The target was molybdopterin converting factor subunit 1 from a Thermoplasmatota archaeon, a member of a family of small sulfur carriers used in making the molybdenum cofactor. The site covered one face of its β-sheet, the neighbouring loops and helix, and the C-terminal tail. The binder was a helical minibinder of 93 residues.

Target sequence: MSEESEVLVKFFASARDIVGKKDLKMEIQQNWKVEDVLETIFKKYPELEEMEDQLLISVNKDRTKKNEVLKDGDEIAVMPPVTGG

Starting binder sequence: DDELKRLFRAIREVGGGDSEATREFVSRLKNAVREYREETRDSDSDAAYKRLYNQFARAYRSYLEAISEEERRKVKESAQWIILFIIIVLDDE

Computed backbone of the complex, before any changes:
């Protein structure tokens, strides 16, 4: 059987208001990427899905790792853009 | 702390160095960070977080208004990411 893996998803800006909490822990399966985590989140919080293309997504404070396979203990940050104008 | 210093330096590099608009932007972010740390020294606070975010948002808007349209296109994406990373660093404290 696969080893259990878990990630921490952190929400910032209006995403916190939509989700109602600052973070959540999520079990992940082998070969999951950020898109799999987001699909799970969007089923529960469809308002976030509406802004998907605008979300800033990082893995361990690295914007280039969105398409890499997730590992146990990874931190995924989700933030809608800061409104500037 | 060293991570925040790198992030503030990154803002200056994105904004073209020592411009007055960039210095004011960084100063306002630093002030907001200091206030946030003082308010959250003993415990988390949703109110402190919302004040931090609102101060960052206002500073960012003023920064974009103070620079040219060409500069805005150049800096918008990078500044958003740096703001996120600053907030993540503070959230981890």
């Amino acid at each position: 059987m696969s080893e259990e893996s878990e990630v921490l998803v952190k929400f910032f800006a209006s995403a916190r208001d939509i989700v109602g909490k600052k973070d959540l822990k999520m079990e992940i399966q082998q070969n999951w990427k950020v898109e799999d985590v987001l699909e799970t989140i969007f089923k529960k919080y469809p308002e976030l899905e509406e802004m998907e293309d605008q979300l800033l997504i990082s893995v361990n404070k690295d914007r280039t790792k969105k398409n890499e396979v997730l590992k146990d203990g990874d931190e995924i940050a989700v933030m809608p853009p800061v409104t500037g104008g | 702390d060293d991570e925040l210093k790198r992030l503030f330096r990154a803002i200056r590099e994105v904004g073209g160095g020592d411009s007055e608009a960039t210095r004011e932007f960084v100063s306002r972010l630093k002030n907001a960070v200091r206030e946030y740390r003082e308010e959250t020294r003993d415990s988390d606070s949703d109110a402190a977080y919302k004040r931090l975010y609102n101060q960052f948002a206002r500073a960012y808007r003023s920064y974009l208004e103070a620079i040219s349209e060409e500069e805005r296109r150049k800096v918008k994406e990078s500044a958003q990411w740096i703001i996120l990373f600053i907030i993540i660093v503070l959230d981890d404290e």

On the target, F12, L56, A77 and M79 formed a hydrophobic patch bordered by the basic residues K10, R16, K61 and R63, with P81 through G85 making up the tail. The binder presented mainly helices 3 and 4 to this surface. All structures and outcomes here were computed rather than measured, so every statement about binding is a prediction.

## Candidate 1: Y53F

Y53F, in binder helix 3, was predicted to bind worse than the starting design. Phenylalanine lay against target A13 and V82 just as tyrosine had, while binder L84 lost contact with target L56. The substitution removed only a hydroxyl, which suggested that a polar tip suited this position, although the contacts did not show why. The starting design remained the running best.

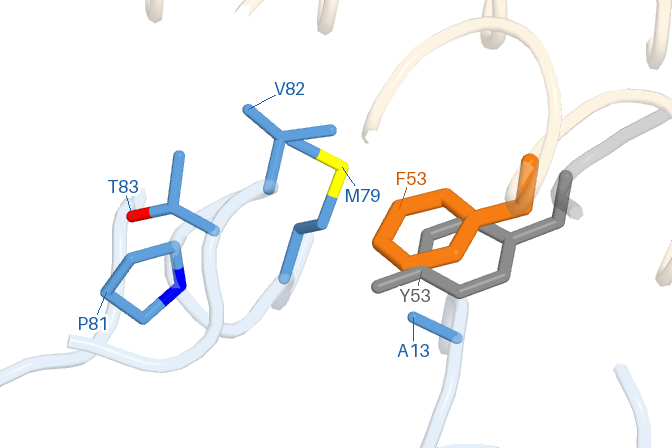
Y53F near target A13, V82 and T83, with the old side chain in gray, the new one in orange and target residues in blue. In every panel, a dashed line is a polar contact in that particular model; only those that persist from model to model count as bonds in the text.

## Candidate 2: W81F

W81F, in helix 4, left predicted binding about the same and was not carried forward. The smaller ring still met target L56, I57 and R63. Around it, binder S78 gained a hydrogen bond to target R63, and binder L84 and F85 reached target A77 and S58. Binder Y49 and L84, however, lost target F12 and L56, respectively, so the gains and losses may have cancelled.

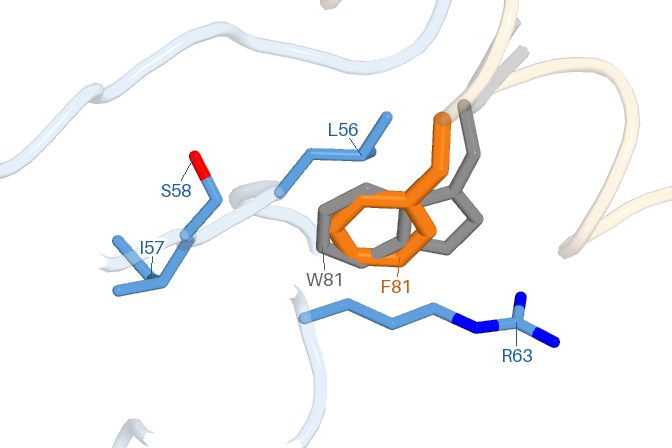
W81F beside target L56, I57, S58 and R63.

## Candidate 3: I87M

I87M, further along helix 4, was a predicted gain and became the running best. Both side chains rested against target F12. No contact was added, and binder Y49 and L84 lost their respective contacts with target F12 and L56, so the contacts alone did not explain the result. Methionine is unbranched and flexible, and its sulfur interacts well with aromatic rings, so it may have fitted F12 more comfortably.

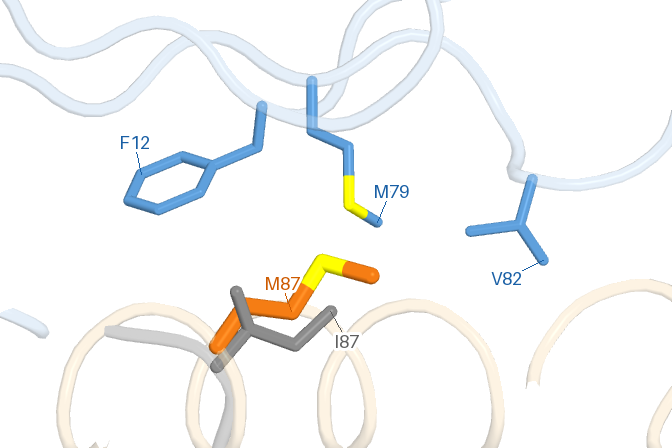
I87M with target F12, M79 and V82.

## Candidate 4: E77S

E77S, in helix 4, made no appreciable difference to predicted binding and was set aside. The glutamate had held no persistent contact with the target, and serine only grazed target R63. Binder Y49 also picked up contact with target A13. With little interaction to lose at this peripheral position, removing the charge apparently cost little.

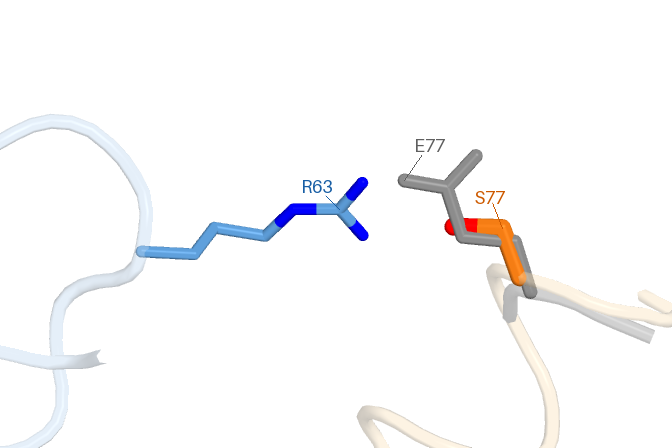
E77S near target R63.

## Candidate 5: D91N

With D91N, near the end of helix 4, predicted binding was essentially unchanged, and the running best stood. Aspartate had formed salt bridges with target K10 and R16 while leaning against F12. Asparagine kept the F12 contact and hydrogen-bonded to R16. Binder Y49 regained target F12 but lost its hydrogen bond to the target A13 backbone. A neutral polar group seemed sufficient here, perhaps because surface salt bridges must compete with water.

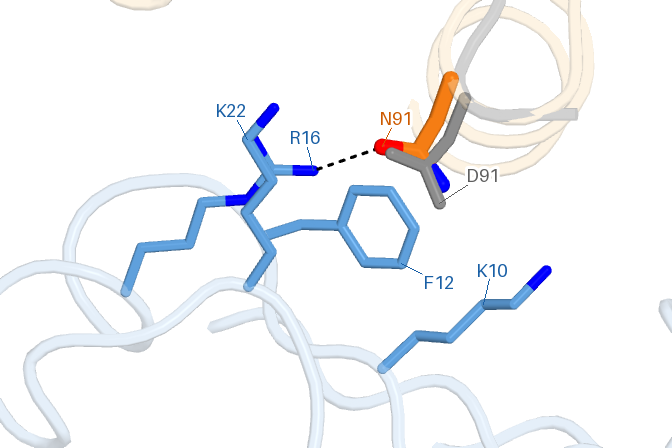
D91N among target K10, F12, R16 and K22.

## Candidate 6: I88Y

I88Y, in helix 4, was predicted to destabilize the complex and was dropped. Isoleucine had sat against target F12, K61 and A77. Tyrosine kept these, reached K10 and E75, and hydrogen-bonded to E75, while binder W81 and L84 also gained contacts. But binder L84 lost target F12, binder Y49 lost its hydrogen bond to the target A13 backbone, and the salt bridge from binder D44 to target K22 broke. The large, rigid ring may have shifted the binder, adding local contacts at the expense of the overall fit.

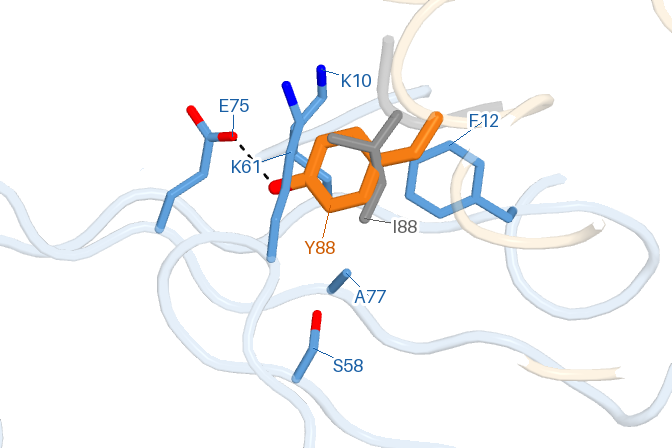
I88Y with target K10, F12, K61, E75 and A77.

## Candidate 7: D91Q

D91Q was level with the running best by the score and was not kept. Like asparagine, glutamine gave up the salt bridges to target K10 and R16, retaining the F12 contact and a hydrogen bond to R16. Binder L84 additionally reached target A77. Two amides of different length had now served about as well as aspartate, suggesting that the charge was dispensable.

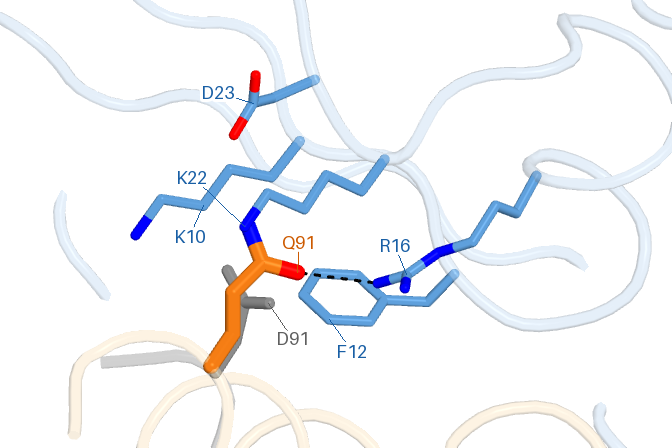
D91Q beside target K10, F12, R16, K22 and D23.

## Candidate 8: D44E

D44E, in a binder loop, brought neither a predicted gain nor a predicted loss, so aspartate stayed. Either acid formed a salt bridge with target K22, and binder Y49 gained contact with target A13. A loop facing a flexible lysine could plausibly absorb the extra methylene without changing the interaction much.

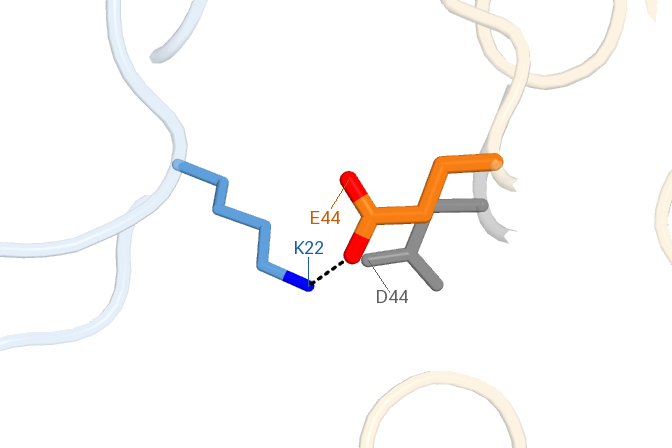
D44E facing target K22.

## Candidate 9: F85L

F85L, in helix 4, was predicted to bind about as well as the running best and was left behind. Leucine lay against target K61, as phenylalanine had. Binder W81 exchanged target I57 for S58 and K61, and binder Y49 gained target A13. Much of a lysine side chain is hydrocarbon, and covering it apparently did not require an aromatic ring.

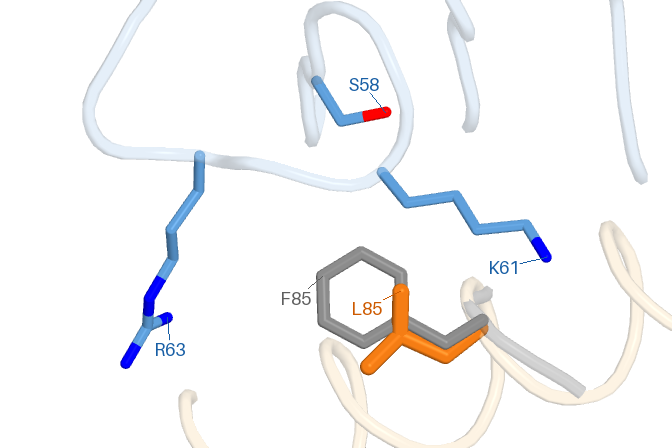
F85L with target S58, K61 and R63.

## Candidate 10: E77D

The predicted effect of E77D was negligible, and the running best was unchanged. Aspartate formed a salt bridge with target R63, where glutamate had made no lasting contact, and nothing else changed. Together with the serine result, this suggested that the position contributed little, even when it offered a complementary charge.

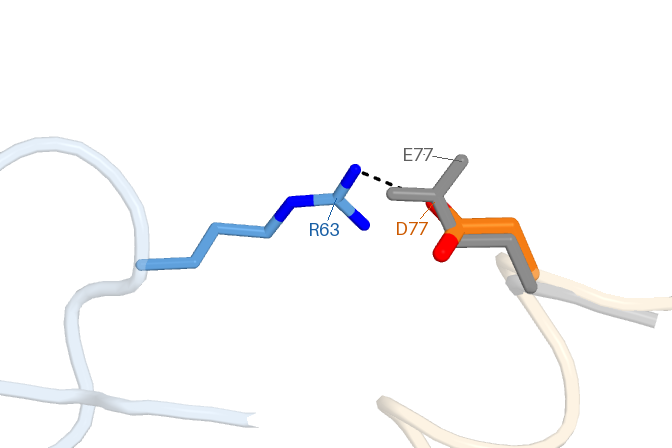
E77D beside target R63.

## Candidate 11: D92Q

D92Q, at the end of helix 4, did not shift predicted binding appreciably and was not adopted. Aspartate had formed a salt bridge with target K10 but also sat near the like charge of E75. Glutamine only brushed both, while binder Y49 gained target A13. Removing an attraction and a repulsion together may have left the balance where it was.

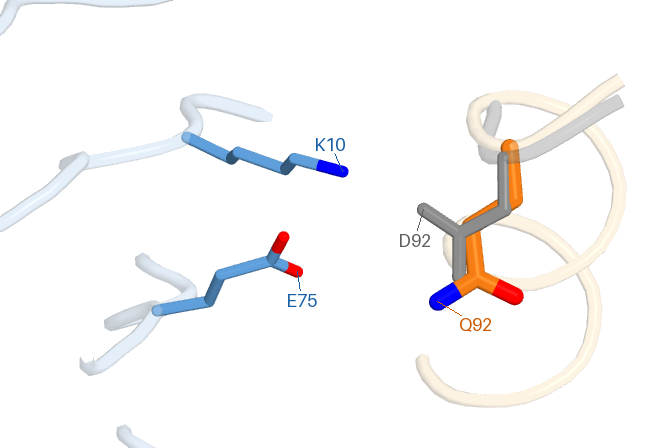
D92Q near target K10 and E75.

## Candidate 12: I88V

I88V came out about even with the running best in predicted binding, and isoleucine was retained. Valine kept target F12 and K61 but no longer reached A77, which binder L84 contacted instead. Binder F85 gained target S58, binder Q80 lost target P81, and binder D91 approached the like charge of target D23. A slightly smaller aliphatic residue seemed easier to accommodate than tyrosine, perhaps because its neighbours could fill in.

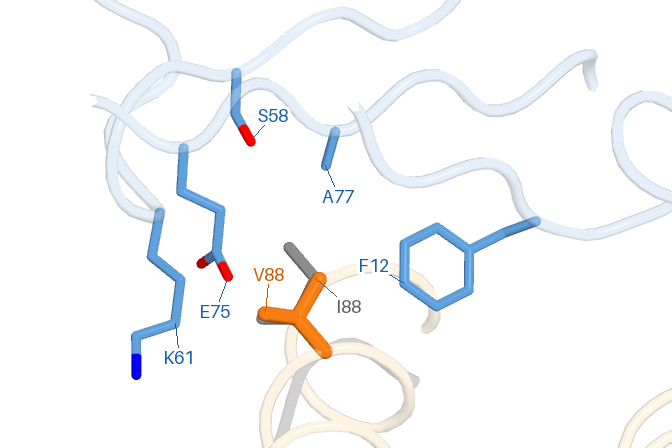
I88V with target F12, S58, K61, E75 and A77.

## Candidate 13: Q80H

Q80H, in helix 4, was predicted to impair binding severely and was discarded. Glutamine had lain along target P81 and V82 and hydrogen-bonded to the V82 backbone. Histidine made the same contacts, so these did not account for the size of the loss. One possibility was that a rigid ring could reach the tail's backbone only with poorer geometry than a slender, flexible amide.

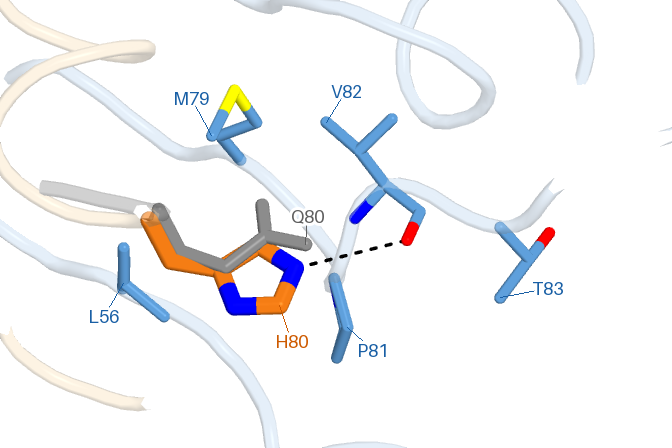
Q80H beside target L56, M79, P81, V82 and T83.

## Candidate 14: W81F

W81F, this time on the design carrying I87M, was predicted to improve binding and became the running best. Phenylalanine again kept target L56, I57 and R63. As before, binder S78 gained a hydrogen bond to target R63 and binder L84 reached target A77. Now binder Y53 also hydrogen-bonded to the target T83 backbone, although binder Q80 lost target P81.

The smaller ring may have let the helices settle more favourably against sheet and tail. Since the same substitution had been neutral on the starting design, its predicted benefit appeared to depend on M87.

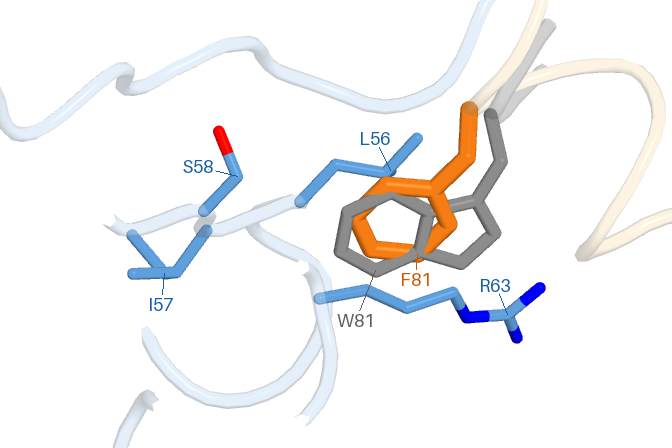
W81F with target L56, I57, S58 and R63.

## Candidate 15: A57S

A57S, in helix 3, was a predicted loss and was not carried forward. Alanine had made only glancing contact with the target tail from V82 to G85. Serine hydrogen-bonded to the target T83 backbone, but binder Y53 lost its own bond to that residue. Binder F85 also lost target S58, while binder Y49 gained target A13. The new hydroxyl may simply have displaced an existing partner, and serine is also less favourable than alanine in a helix.

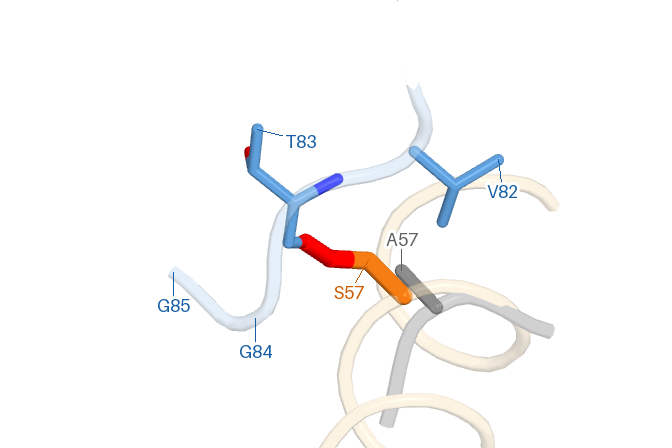
A57S beside target V82, T83, G84 and G85.

## Candidate 16: Q80W

Q80W was predicted to bind far worse than the running best and was rejected. Tryptophan kept contact with target V82 and spread over L56, M79 and P81, but its hydrogen bond went to the backbone of target P80 instead of V82. Binder Y49 and R61 gained contacts, whereas binder Y53 lost its bond to target T83, and binder I83 and F85 lost target V82 and S58, respectively. As with histidine, a ring seemed ill suited to this place beside the tail, however much surface it covered.

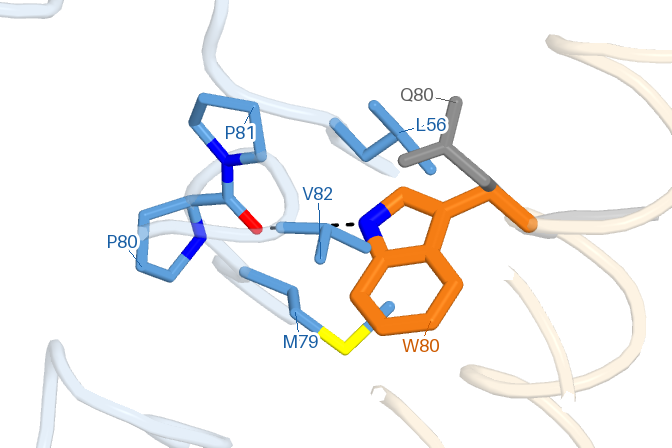
Q80W among target L56, M79, P80, P81 and V82.

## Candidate 17: I88M

I88M left the predicted stability of the complex about the same and was not kept. Methionine preserved the contacts with target F12, K61 and A77 and extended to E75, while binder D92 gained a salt bridge with target K61. Reaching E75 was therefore not harmful in itself, which pointed to bulk or rigidity as the likelier problem with tyrosine.

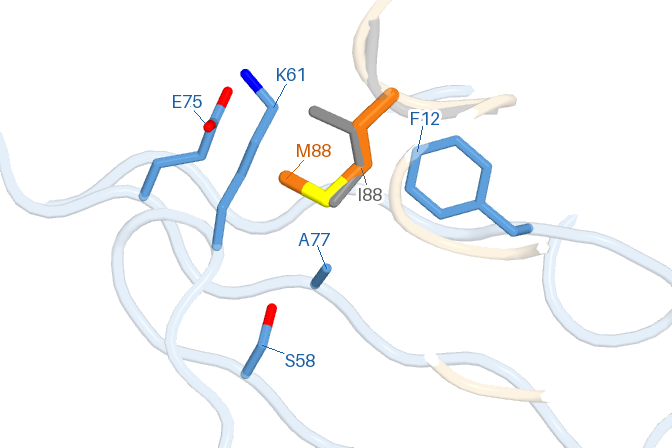
I88M with target F12, S58, K61, E75 and A77.

## What the target favoured

The best design overall was candidate 14, carrying I87M and W81F, and it was predicted to bind far better than the starting design, with a confidently modelled interface.

Final binder sequence: DDELKRLFRAIREVGGGDSEATREFVSRLKNAVREYREETRDSDSDAAYKRLYNQFARAYRSYLEAISEEERRKVKESAQFIILFIMIVLDDE

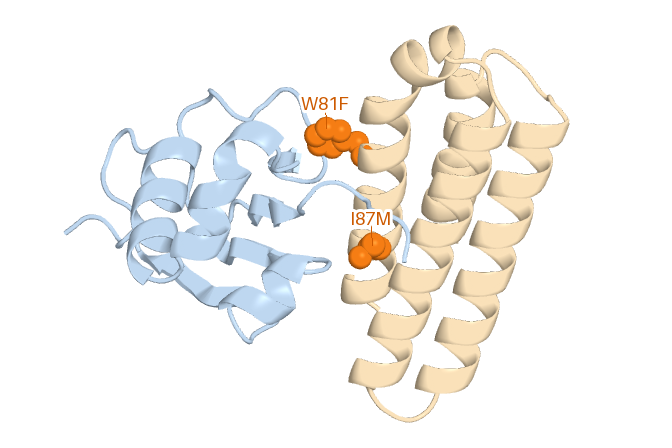
The final complex, with the target in pale blue, the binder in pale orange and the side chains that differ from the start as orange spheres.

Along the target's sheet, the predictions favoured hydrophobic side chains of moderate size on binder helix 4. These were methionine at 87 against target F12 and, alongside it, phenylalanine at 81 against target L56, I57 and R63. Binder L84, never varied, covered target F12, A77 and M79. Position 88 accepted isoleucine, valine or methionine, and position 85 either phenylalanine or leucine.

At the target's tail, the predictions were more selective. They favoured glutamine at binder position 80, bonded to the target V82 backbone, tyrosine at 53, which in the final design bonded to the target T83 backbone, and alanine at 57. The charged rim was more forgiving: binder positions 91 and 92 each tolerated an amide, 44 took either acid, and 77 took either acid or serine.

The substitutions to avoid, by these predictions, were above all histidine or tryptophan at 80, followed by tyrosine at 88, serine at 57 and removal of the hydroxyl at 53. Extra contacts or salt bridges did not by themselves bring a predicted gain, and the fit of each side chain among its neighbours appeared to matter more.